# Designing a minibinder for a Nitrososphaerota MoaD/ThiS family protein

The target was a MoaD/ThiS family protein from Nitrososphaerota.

Target sequence: MRNMHLTEGDYRKVVVRILGPLREVEERGVMEISVESDMSLLDVLKRLPERLRERVLVNGDIAPDILVLVNNAELSCFESPKNIRVGVEDIREIVLIPVIHGG

Starting binder: SIRADLSGASKKDIKEMVRLNAEMDKLIESPDGPQKEELMSKMDQFKALVIKAVTFRDASGNIVKYKDMSSGDKITVMAQGREAMRELNQ

Here is the predicted structure of the unmutated complex.
């Protein structure tokens, strides 16, 4: 018998770092998630553990008090962050930063 | 792939990029979370300075303008810039 091999779109690991008060729902402050090259940033965030996902995503979108860095670059560098893809942008690391709004 | 080339950047601009990057890292690591406006302002300043001071080159060594880069290349060169500034801050 032969094992089946996936020959399309590599699976890869993305490191997710969780900072500040978000560590209340993820005590290690870091995790790896398995993703596919054609997944969007939002698709990746939907794979977070439920408690963390519910804090980071509100109505299917990134919560307004969370800043996201992709490979150390803040999302405002991009016109359409929901459309950035793991394989196209070579996403290796996501940092989730709960921020304080000024008012 | 596109890479950041720091060799032509002035000493003044290098020092300022190092300072901004260190301040960004400190804000990001704030135990209670950073003020959004302060962090984003420093990120915008850092980005603008990298675009001004750093040369970007393709695999053949040809200069590539930041505005002409794909989203992935923009992420890559900014990440290279931040890592280079961390190394210079040693």
């Amino acid at each position: 018998m032969r094992n089946m091999h996936l020959t399309e779109g590599d699976y890869r690991k993305v490191v997710v770092r969780i900072l500040g008060p978000l560590r209340e729902v993820e005590e290690r402050g870091v995790m790896e998630i398995s993703v596919e090259s054609d997944m969007s940033l939002l698709d990746v965030l939907k794979r977070l553990p439920e408690r963390l996902r519910e804090r980071v995503l509100v109505n299917g979108d990134i919560a307004p008090d969370i800043l996201v860095l992709v490979n150390n670059a803040e999302l405002s560098c991009f016109e359409s962050p929901k459309n950035i893809r793991v394989g196209v942008e070579d996403i290796r690391e996501i940092v989730l930063i709960p921020v304080i709004h000024g008012g | 792939s596109i890479r950041a080339d720091l060799s032509g950047a002035s000493k003044k601009d290098i020092k300022e990029m190092v300072r901004l990057n260190a301040e960004m890292d400190k804000l990001i690591e704030s135990p209670d979370g950073p003020q959004k406006e302060e962090l984003m302002s420093k990120m915008d300043q850092f980005k603008a300075l990298v675009i001004k001071a750093v040369t970007f080159r393709d695999a053949s060594g040809n200069i590539v303008k930041y505005k002409d880069m794909s989203s992935g290349d923009k992420i890559t060169v900014m990440a290279q810039g931040r890592e280079a500034m961390r190394e210079l801050n040693q």

All structures and binding outcomes here were predicted by computer, not measured.

## L39→N

With L39→N in its second helix, the binder underperformed the starting design in silico by a wide margin. The leucine had rested against target L67, whereas the variant could not be placed reliably on the target. A polar amide was probably a poor substitute on this hydrophobic surface, and L39 stayed.

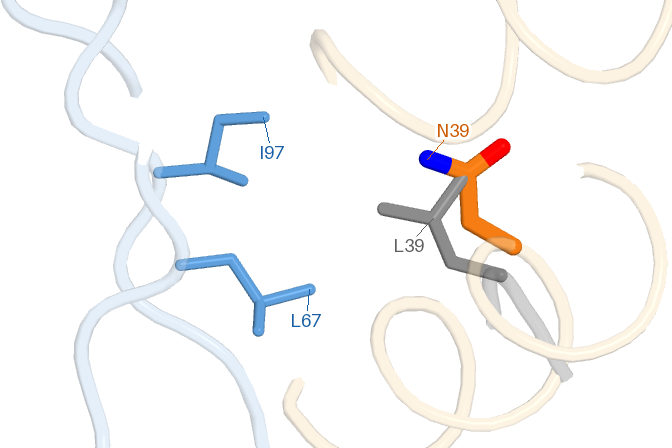
L39→N overlaid on the earlier pose, with the old side chain in gray, the new one in orange, and target L67 and I97 in blue. Here and below, any dashes link polar atoms that lie close in one sampled model; the description keeps to bonds found in a majority of the models.

## P34→I

The loop change P34→I was expected to hurt binding severely and was dropped. Binder P34 had packed against target I97 and V99 while its backbone hydrogen-bonded to that of target I100. Isoleucine gave no trustworthy binding arrangement. Since proline restricts the backbone, it may have held the loop in shape for that bond.

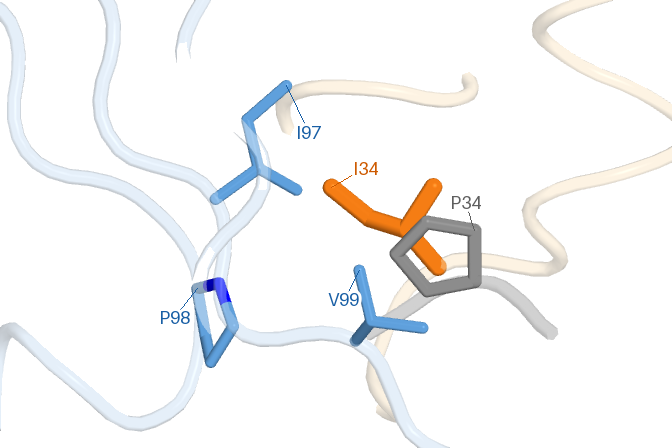
P34→I beside target I97, P98 and V99.

## A79→G

A79→G, in the third helix, outperformed the start in silico and became the working design. Alanine had packed against target N71, while glycine only grazed target N71, N72 and A73. Removing the methyl group may have eased a tight fit against this target loop, though the contacts alone did not explain the gain.

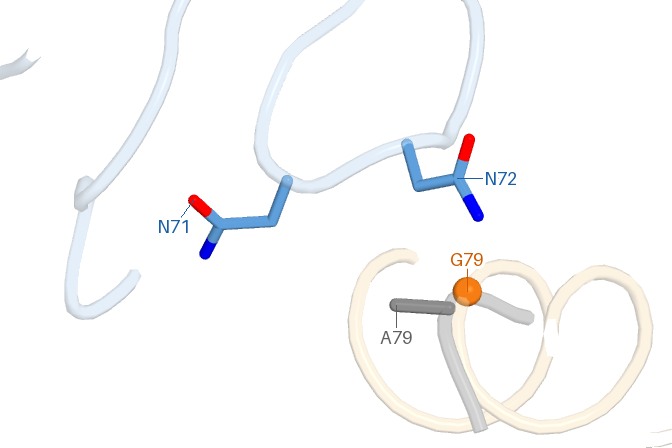
A79→G near target N71 and N72.

## G33→Y

The G33→Y variant underperformed in silico and was set aside. The binder's loop glycine had only brushed target P21, P98 and I100. Tyrosine packed against all three, but binder P34 lost its contact with target I97. Making room for the ring may have cost the loop more than the added packing returned.

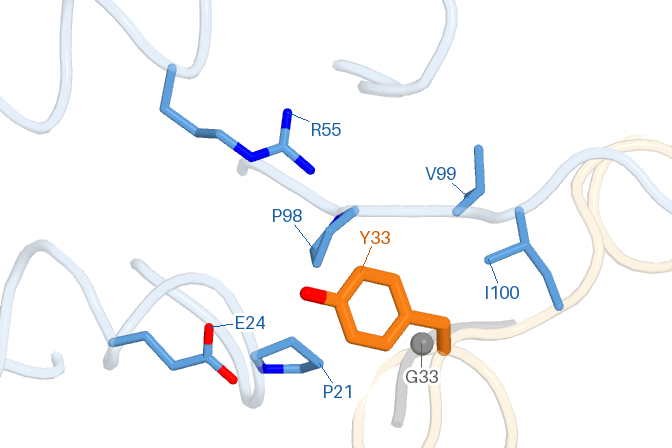
G33→Y among target P21, P98, V99 and I100.

## P31→Q

P31→Q left predicted binding essentially unchanged and was not adopted. Both side chains at this binder loop position merely skimmed target G20 and P21, so there was apparently little to gain or lose.

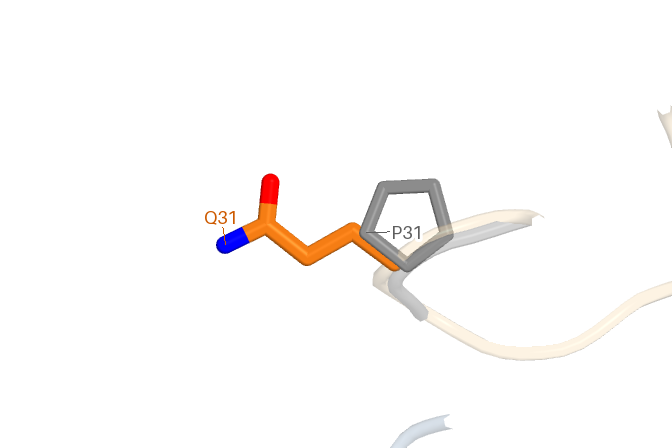
P31→Q, with no target residue near enough to be drawn.

## M43→F

M43→F, in the second helix, was expected to help and joined the working design. Methionine had packed against target E74; phenylalanine kept that contact and also reached target L69. Binder M40 gained contact with target E74, as did binder K74 with target F78. The broad, rigid ring probably covered the hydrophobic surface at target L69 better than methionine could.

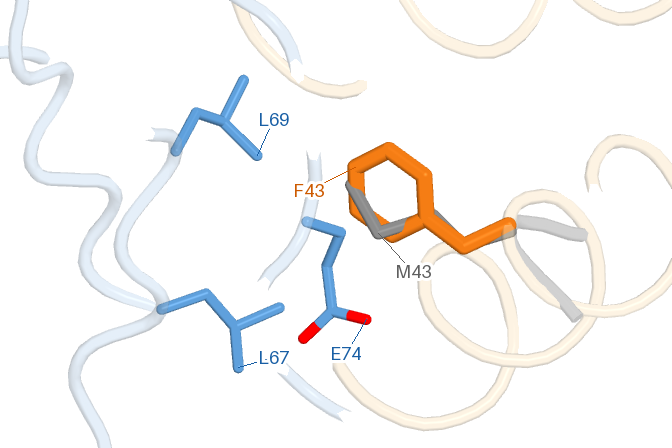
M43→F beside target L67, L69 and E74.

## I28→V + Q35→E

Together, I28→V + Q35→E underperformed badly in silico, and neither was kept. In the binder's first helix, valine still packed against target I97. In its loop, glutamine's packing against target I100 gave way to faint glutamate contacts with target I100 and G102. The weaker packing, the new charge or the smaller valine could each have contributed.

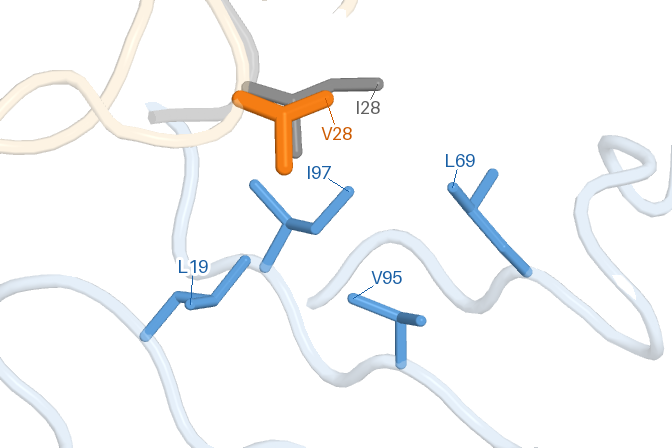
I28→V near target L19, L69, V95 and I97.

## G33→E + M40→K + D44→K

G33→E + M40→K + D44→K outperformed the working design in silico, and all three were carried forward. Where glycine had made only light contact, binder E33 lay against target P21, P98, V99 and I100. In the second helix, K40 kept methionine's contact with target L67 but not with target E74, and position 44 had no stable contact before or after.

Elsewhere, binder S71 gained packing and a hydrogen bond with target E89, and the backbone of binder G79 bonded to target N72. Binder E29 lost a salt bridge with target R17, and binder P34 lost contact with target I97. No single change could be credited with the net gain.

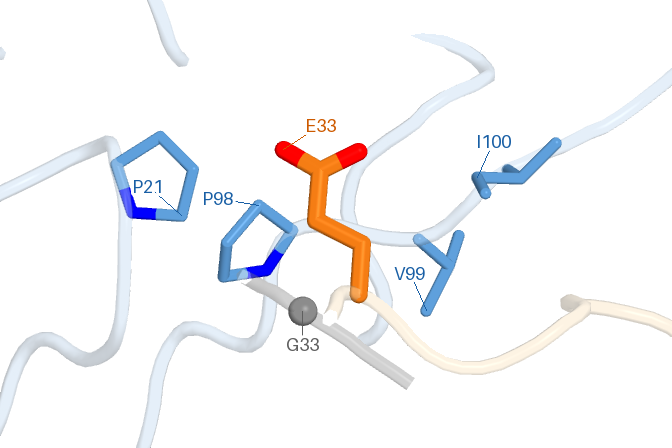
G33→E with target P21, P98, V99 and I100.

## P34→F

On its own, P34→F was expected to hurt greatly, so proline remained. Phenylalanine only grazed target I97 and V99, giving up proline's packing on target V99 and its backbone bond to target I100. Binder E33 also came away from target P21, P98 and I100, which suggested that the disturbance had spread along the loop.

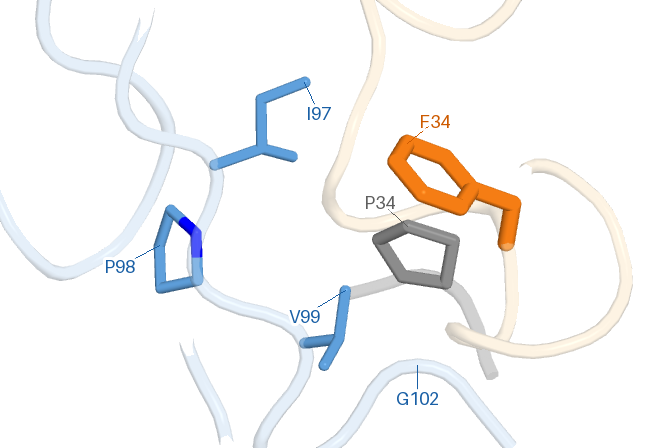
P34→F near target I97, P98, V99 and G102.

## E33→W + S71→H + I75→W

The variant E33→W + S71→H + I75→W underperformed heavily in silico and was discarded. Binder W33 kept glutamate's contacts except for target V99. In the third helix, H71 traded serine's bond to target E89 for packing against target I84. Binder W75 lost isoleucine's contact with target N71, but added target A73, L75 and I84 and bonded to the backbone of target V70.

Meanwhile, binder P34 and L39 lost their packing on target V99 and I97, respectively. The bulky rings may have won local contacts at the expense of the overall fit.

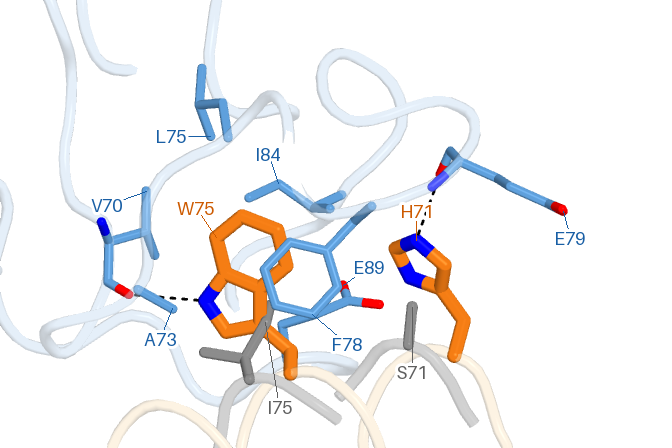
I75→W + S71→H among target V70, A73, L75, F78, I84 and E89.

## P34→F + Y66→V

P34→F + Y66→V came out about level with the working design in silico and was not taken up. Neither new loop residue held a stable contact, whereas proline had engaged target V99 and I100 and tyrosine had brushed target C77.

The binder shifted, however. Its P31 now packed against target I97 and supplied the backbone bond to target I100, while its E33 left target P21, P98 and I100 and bonded to target H101. This alternative arrangement may explain why losing P34 was tolerated here, though how Y66→V enabled it was unclear.

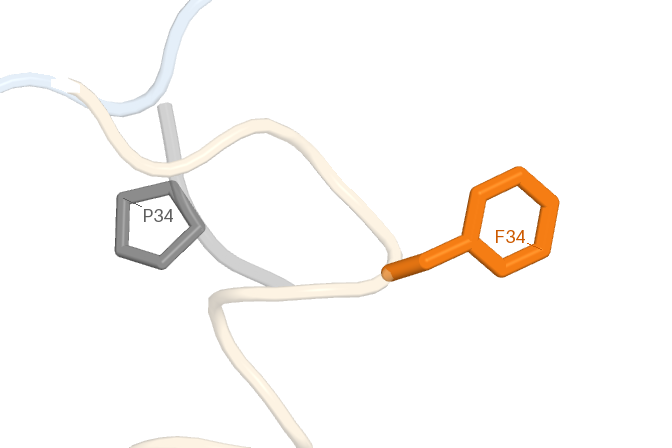
P34→F with the earlier binder overlaid on the new pose and no target residue close enough to draw.

## S71→E + T76→N

The third-helix pair S71→E + T76→N was expected to help, and both entered the working design. Binder E71 gave up serine's contacts with target E89, instead bonding to the backbone of target E79 and S80 and packing against target E79 and I84. Threonine had made no lasting contact, but binder N76 bonded to target N71 and the backbone of target E89.

These bonds apparently outweighed the like charges of binder E71 and target E79, along with two losses: binder I75's packing on target E89 and binder G79's bond to target N72.

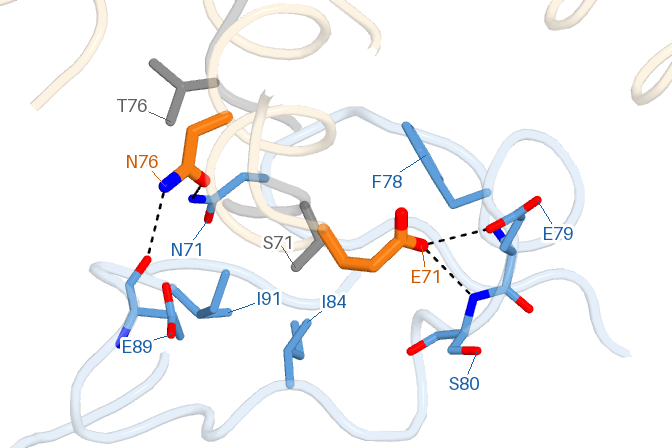
S71→E + T76→N with target N71, E79, S80, I84 and E89.

## I28→Q + I75→R

I28→Q + I75→R underperformed sharply in silico, and both isoleucines stayed. Binder Q28 kept contact with target I97 and added target L69. Binder R75 retained target F78 and I84, exchanged target V70 for A73, and gained a bond to the backbone of target E79 and a salt bridge with target E89.

Yet the binder moved, and its E33 left target P21, P98 and I100. Placing polar groups against hydrophobic residues probably carried a cost that the new bonds could not repay.

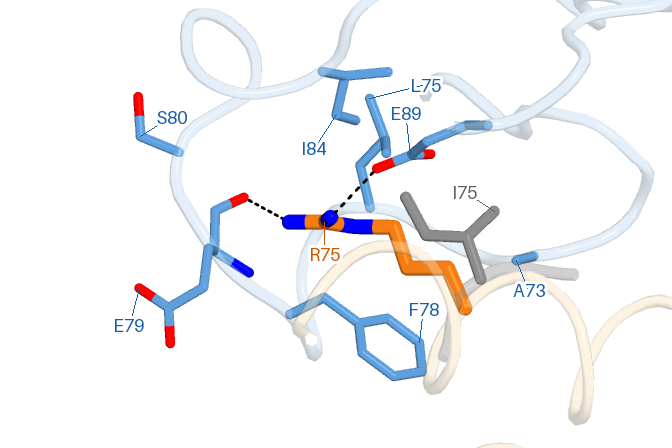
I75→R among target A73, F78, E79, I84 and E89.

## E83→V

E83→V made no appreciable difference to predicted binding, so glutamate was retained. Either residue at this third-helix position only brushed target N72, consistent with a peripheral site where charge mattered little.

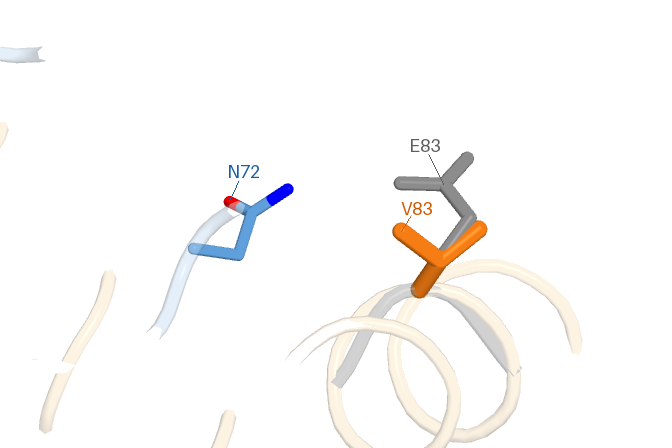
E83→V beside target N72.

## N76→S

N76→S was expected to hurt and was rejected. Serine only grazed target N71 and D90, losing asparagine's bonds to target N71 and the backbone of target E89, probably because it was too short. The binder's distant loop also rearranged, with its P31 engaging target I97 and I100 as its E33 left target P21, P98 and V99. This single change supported a role for N76 in the earlier paired gain.

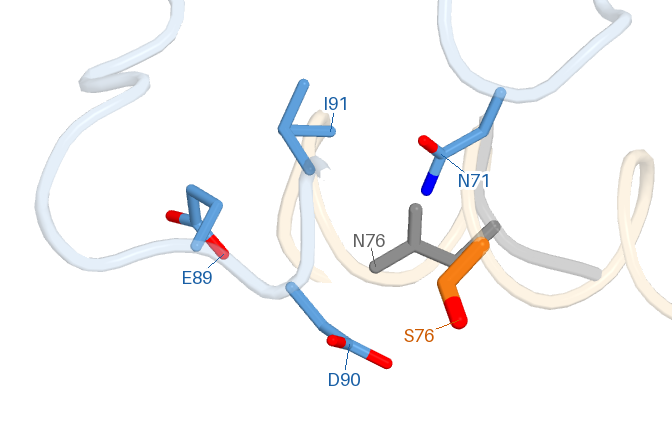
N76→S near target N71, E89, D90 and I91.

## R82→Y + R86→Y

With R82→Y + R86→Y in the third helix, the binder underperformed drastically in silico, and the arginines were kept. Binder R82 had packed against target N72 and bonded to its backbone, while binder R86 also bonded to that residue. The variant had no reliable modelled placement. Stiff tyrosine rings perhaps could not reproduce the bonds made by long, flexible arginines.

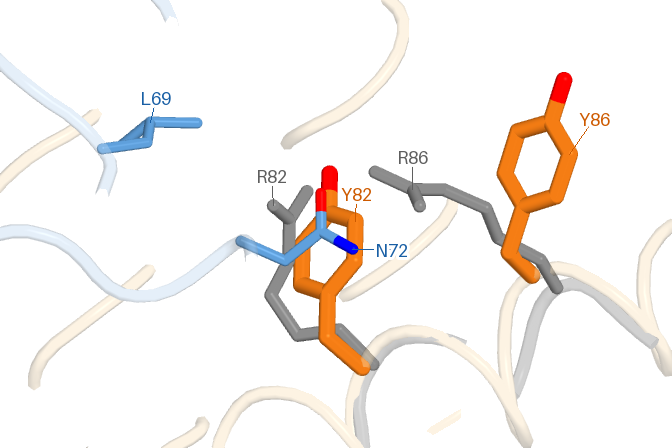
R82→Y + R86→Y overlaid on the earlier pose, with target L69 and N72.

## E33→A

E33→A was neutral in silico, and the working design kept glutamate. Alanine still packed against target V99 and I100 but no longer against target P21 and P98. Neither those proline contacts nor the negative charge therefore seemed essential.

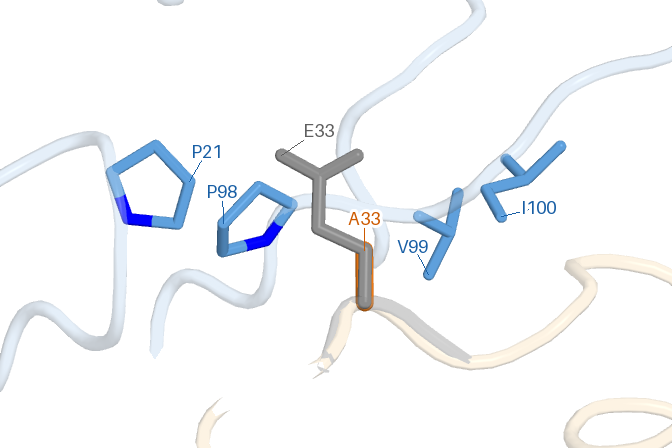
E33→A beside target P21, P98, V99 and I100.

## E33→N + E71→H

The pair E33→N + E71→H underperformed in silico and was not carried forward. Binder N33 preserved all of glutamate's packing. Binder H71 still packed against target E79 and I84 and bonded to the backbone of target E79, but lost the bond to target S80. That loss was a plausible cause, since a carboxylate can accept bonds from neighbouring backbone amides, although neither change was tested alone.

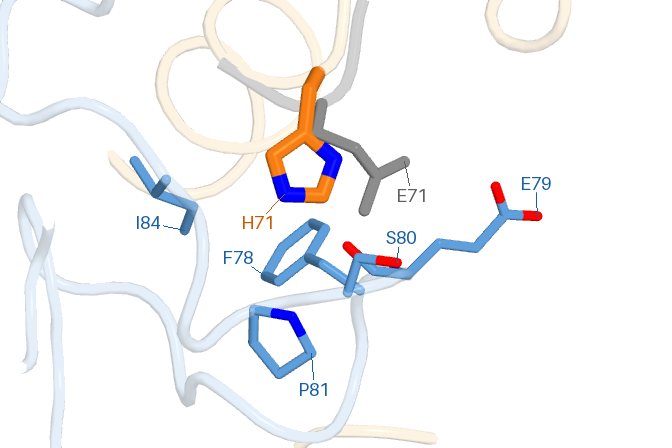
E71→H near target F78, E79, S80, P81 and I84.

## R86→I

R86→I was expected neither to help nor to hurt, and arginine stayed. Its hydrogen bond to target N72 became a glancing contact with isoleucine, so that bond appeared dispensable. The double-tyrosine result thus more likely reflected the loss of binder R82 or the bulk of the rings.

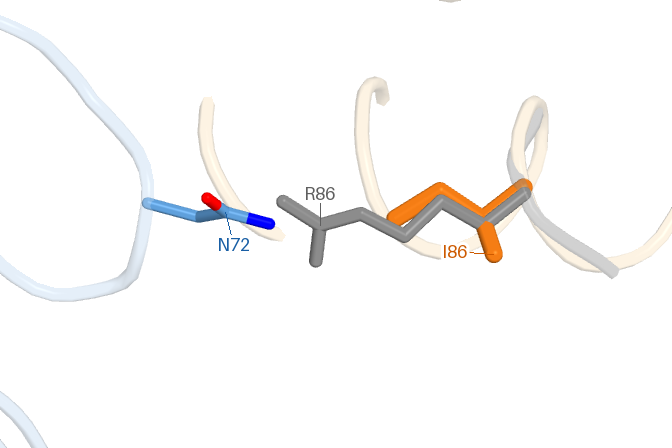
R86→I beside target N72.

## The resulting design

The best design carried G33→E + M40→K + M43→F + D44→K + S71→E + T76→N + A79→G. It far outperformed the start in silico, and its interface was predicted with confidence.

Final binder: SIRADLSGASKKDIKEMVRLNAEMDKLIESPDEPQKEELKSKFKQFKALVIKAVTFRDASGNIVKYKDMSEGDKINVMGQGREAMRELNQ

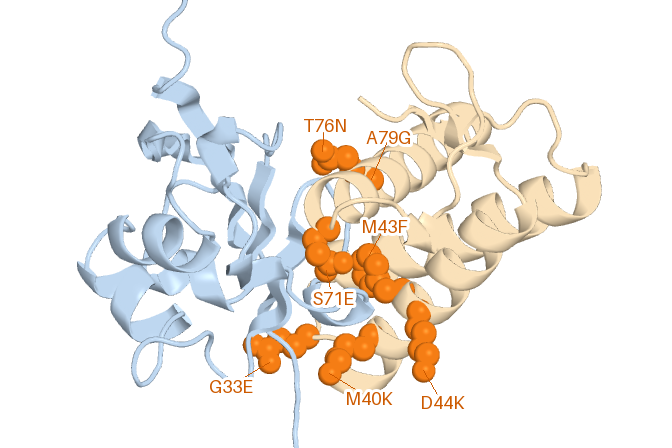
The whole complex, with the target in pale blue, the binder in pale orange and side chains that differ from the start as orange spheres.

## What this target wants from a binder

The predictions favored hydrophobic side chains over target strand residues L67, L69 and I97: isoleucine at binder position 28, leucine at 39 and phenylalanine at 43. Beside this patch, they favored a loop that paired with the backbone of target I100, supported by binder P34, Q35 and K36. Glutamate and alanine served about equally at binder position 33.

Along the binder's third helix, the preferred arrangement placed I75 against target V70, F78 and I84, with a small glycine at binder position 79. Around these were polar side chains long enough to reach the target's backbone: binder E71 to target E79 and S80, binder N76 to target E89, and binder R82 to target N72. Binder positions 31, 83 and 86 tolerated the single changes tried.

The predictions argued against asparagine at binder position 39, serine at 76, large aromatics at 33, and replacing P34, which was tolerated only alongside Y66→V in a shifted pose. With less certainty, because the changes came in groups, they disfavored replacing binder I28, Q35 or R82, histidine at 71, and tryptophan or arginine at 75. Extra contacts did not reliably improve predicted binding when the rest of the interface had to give way for them.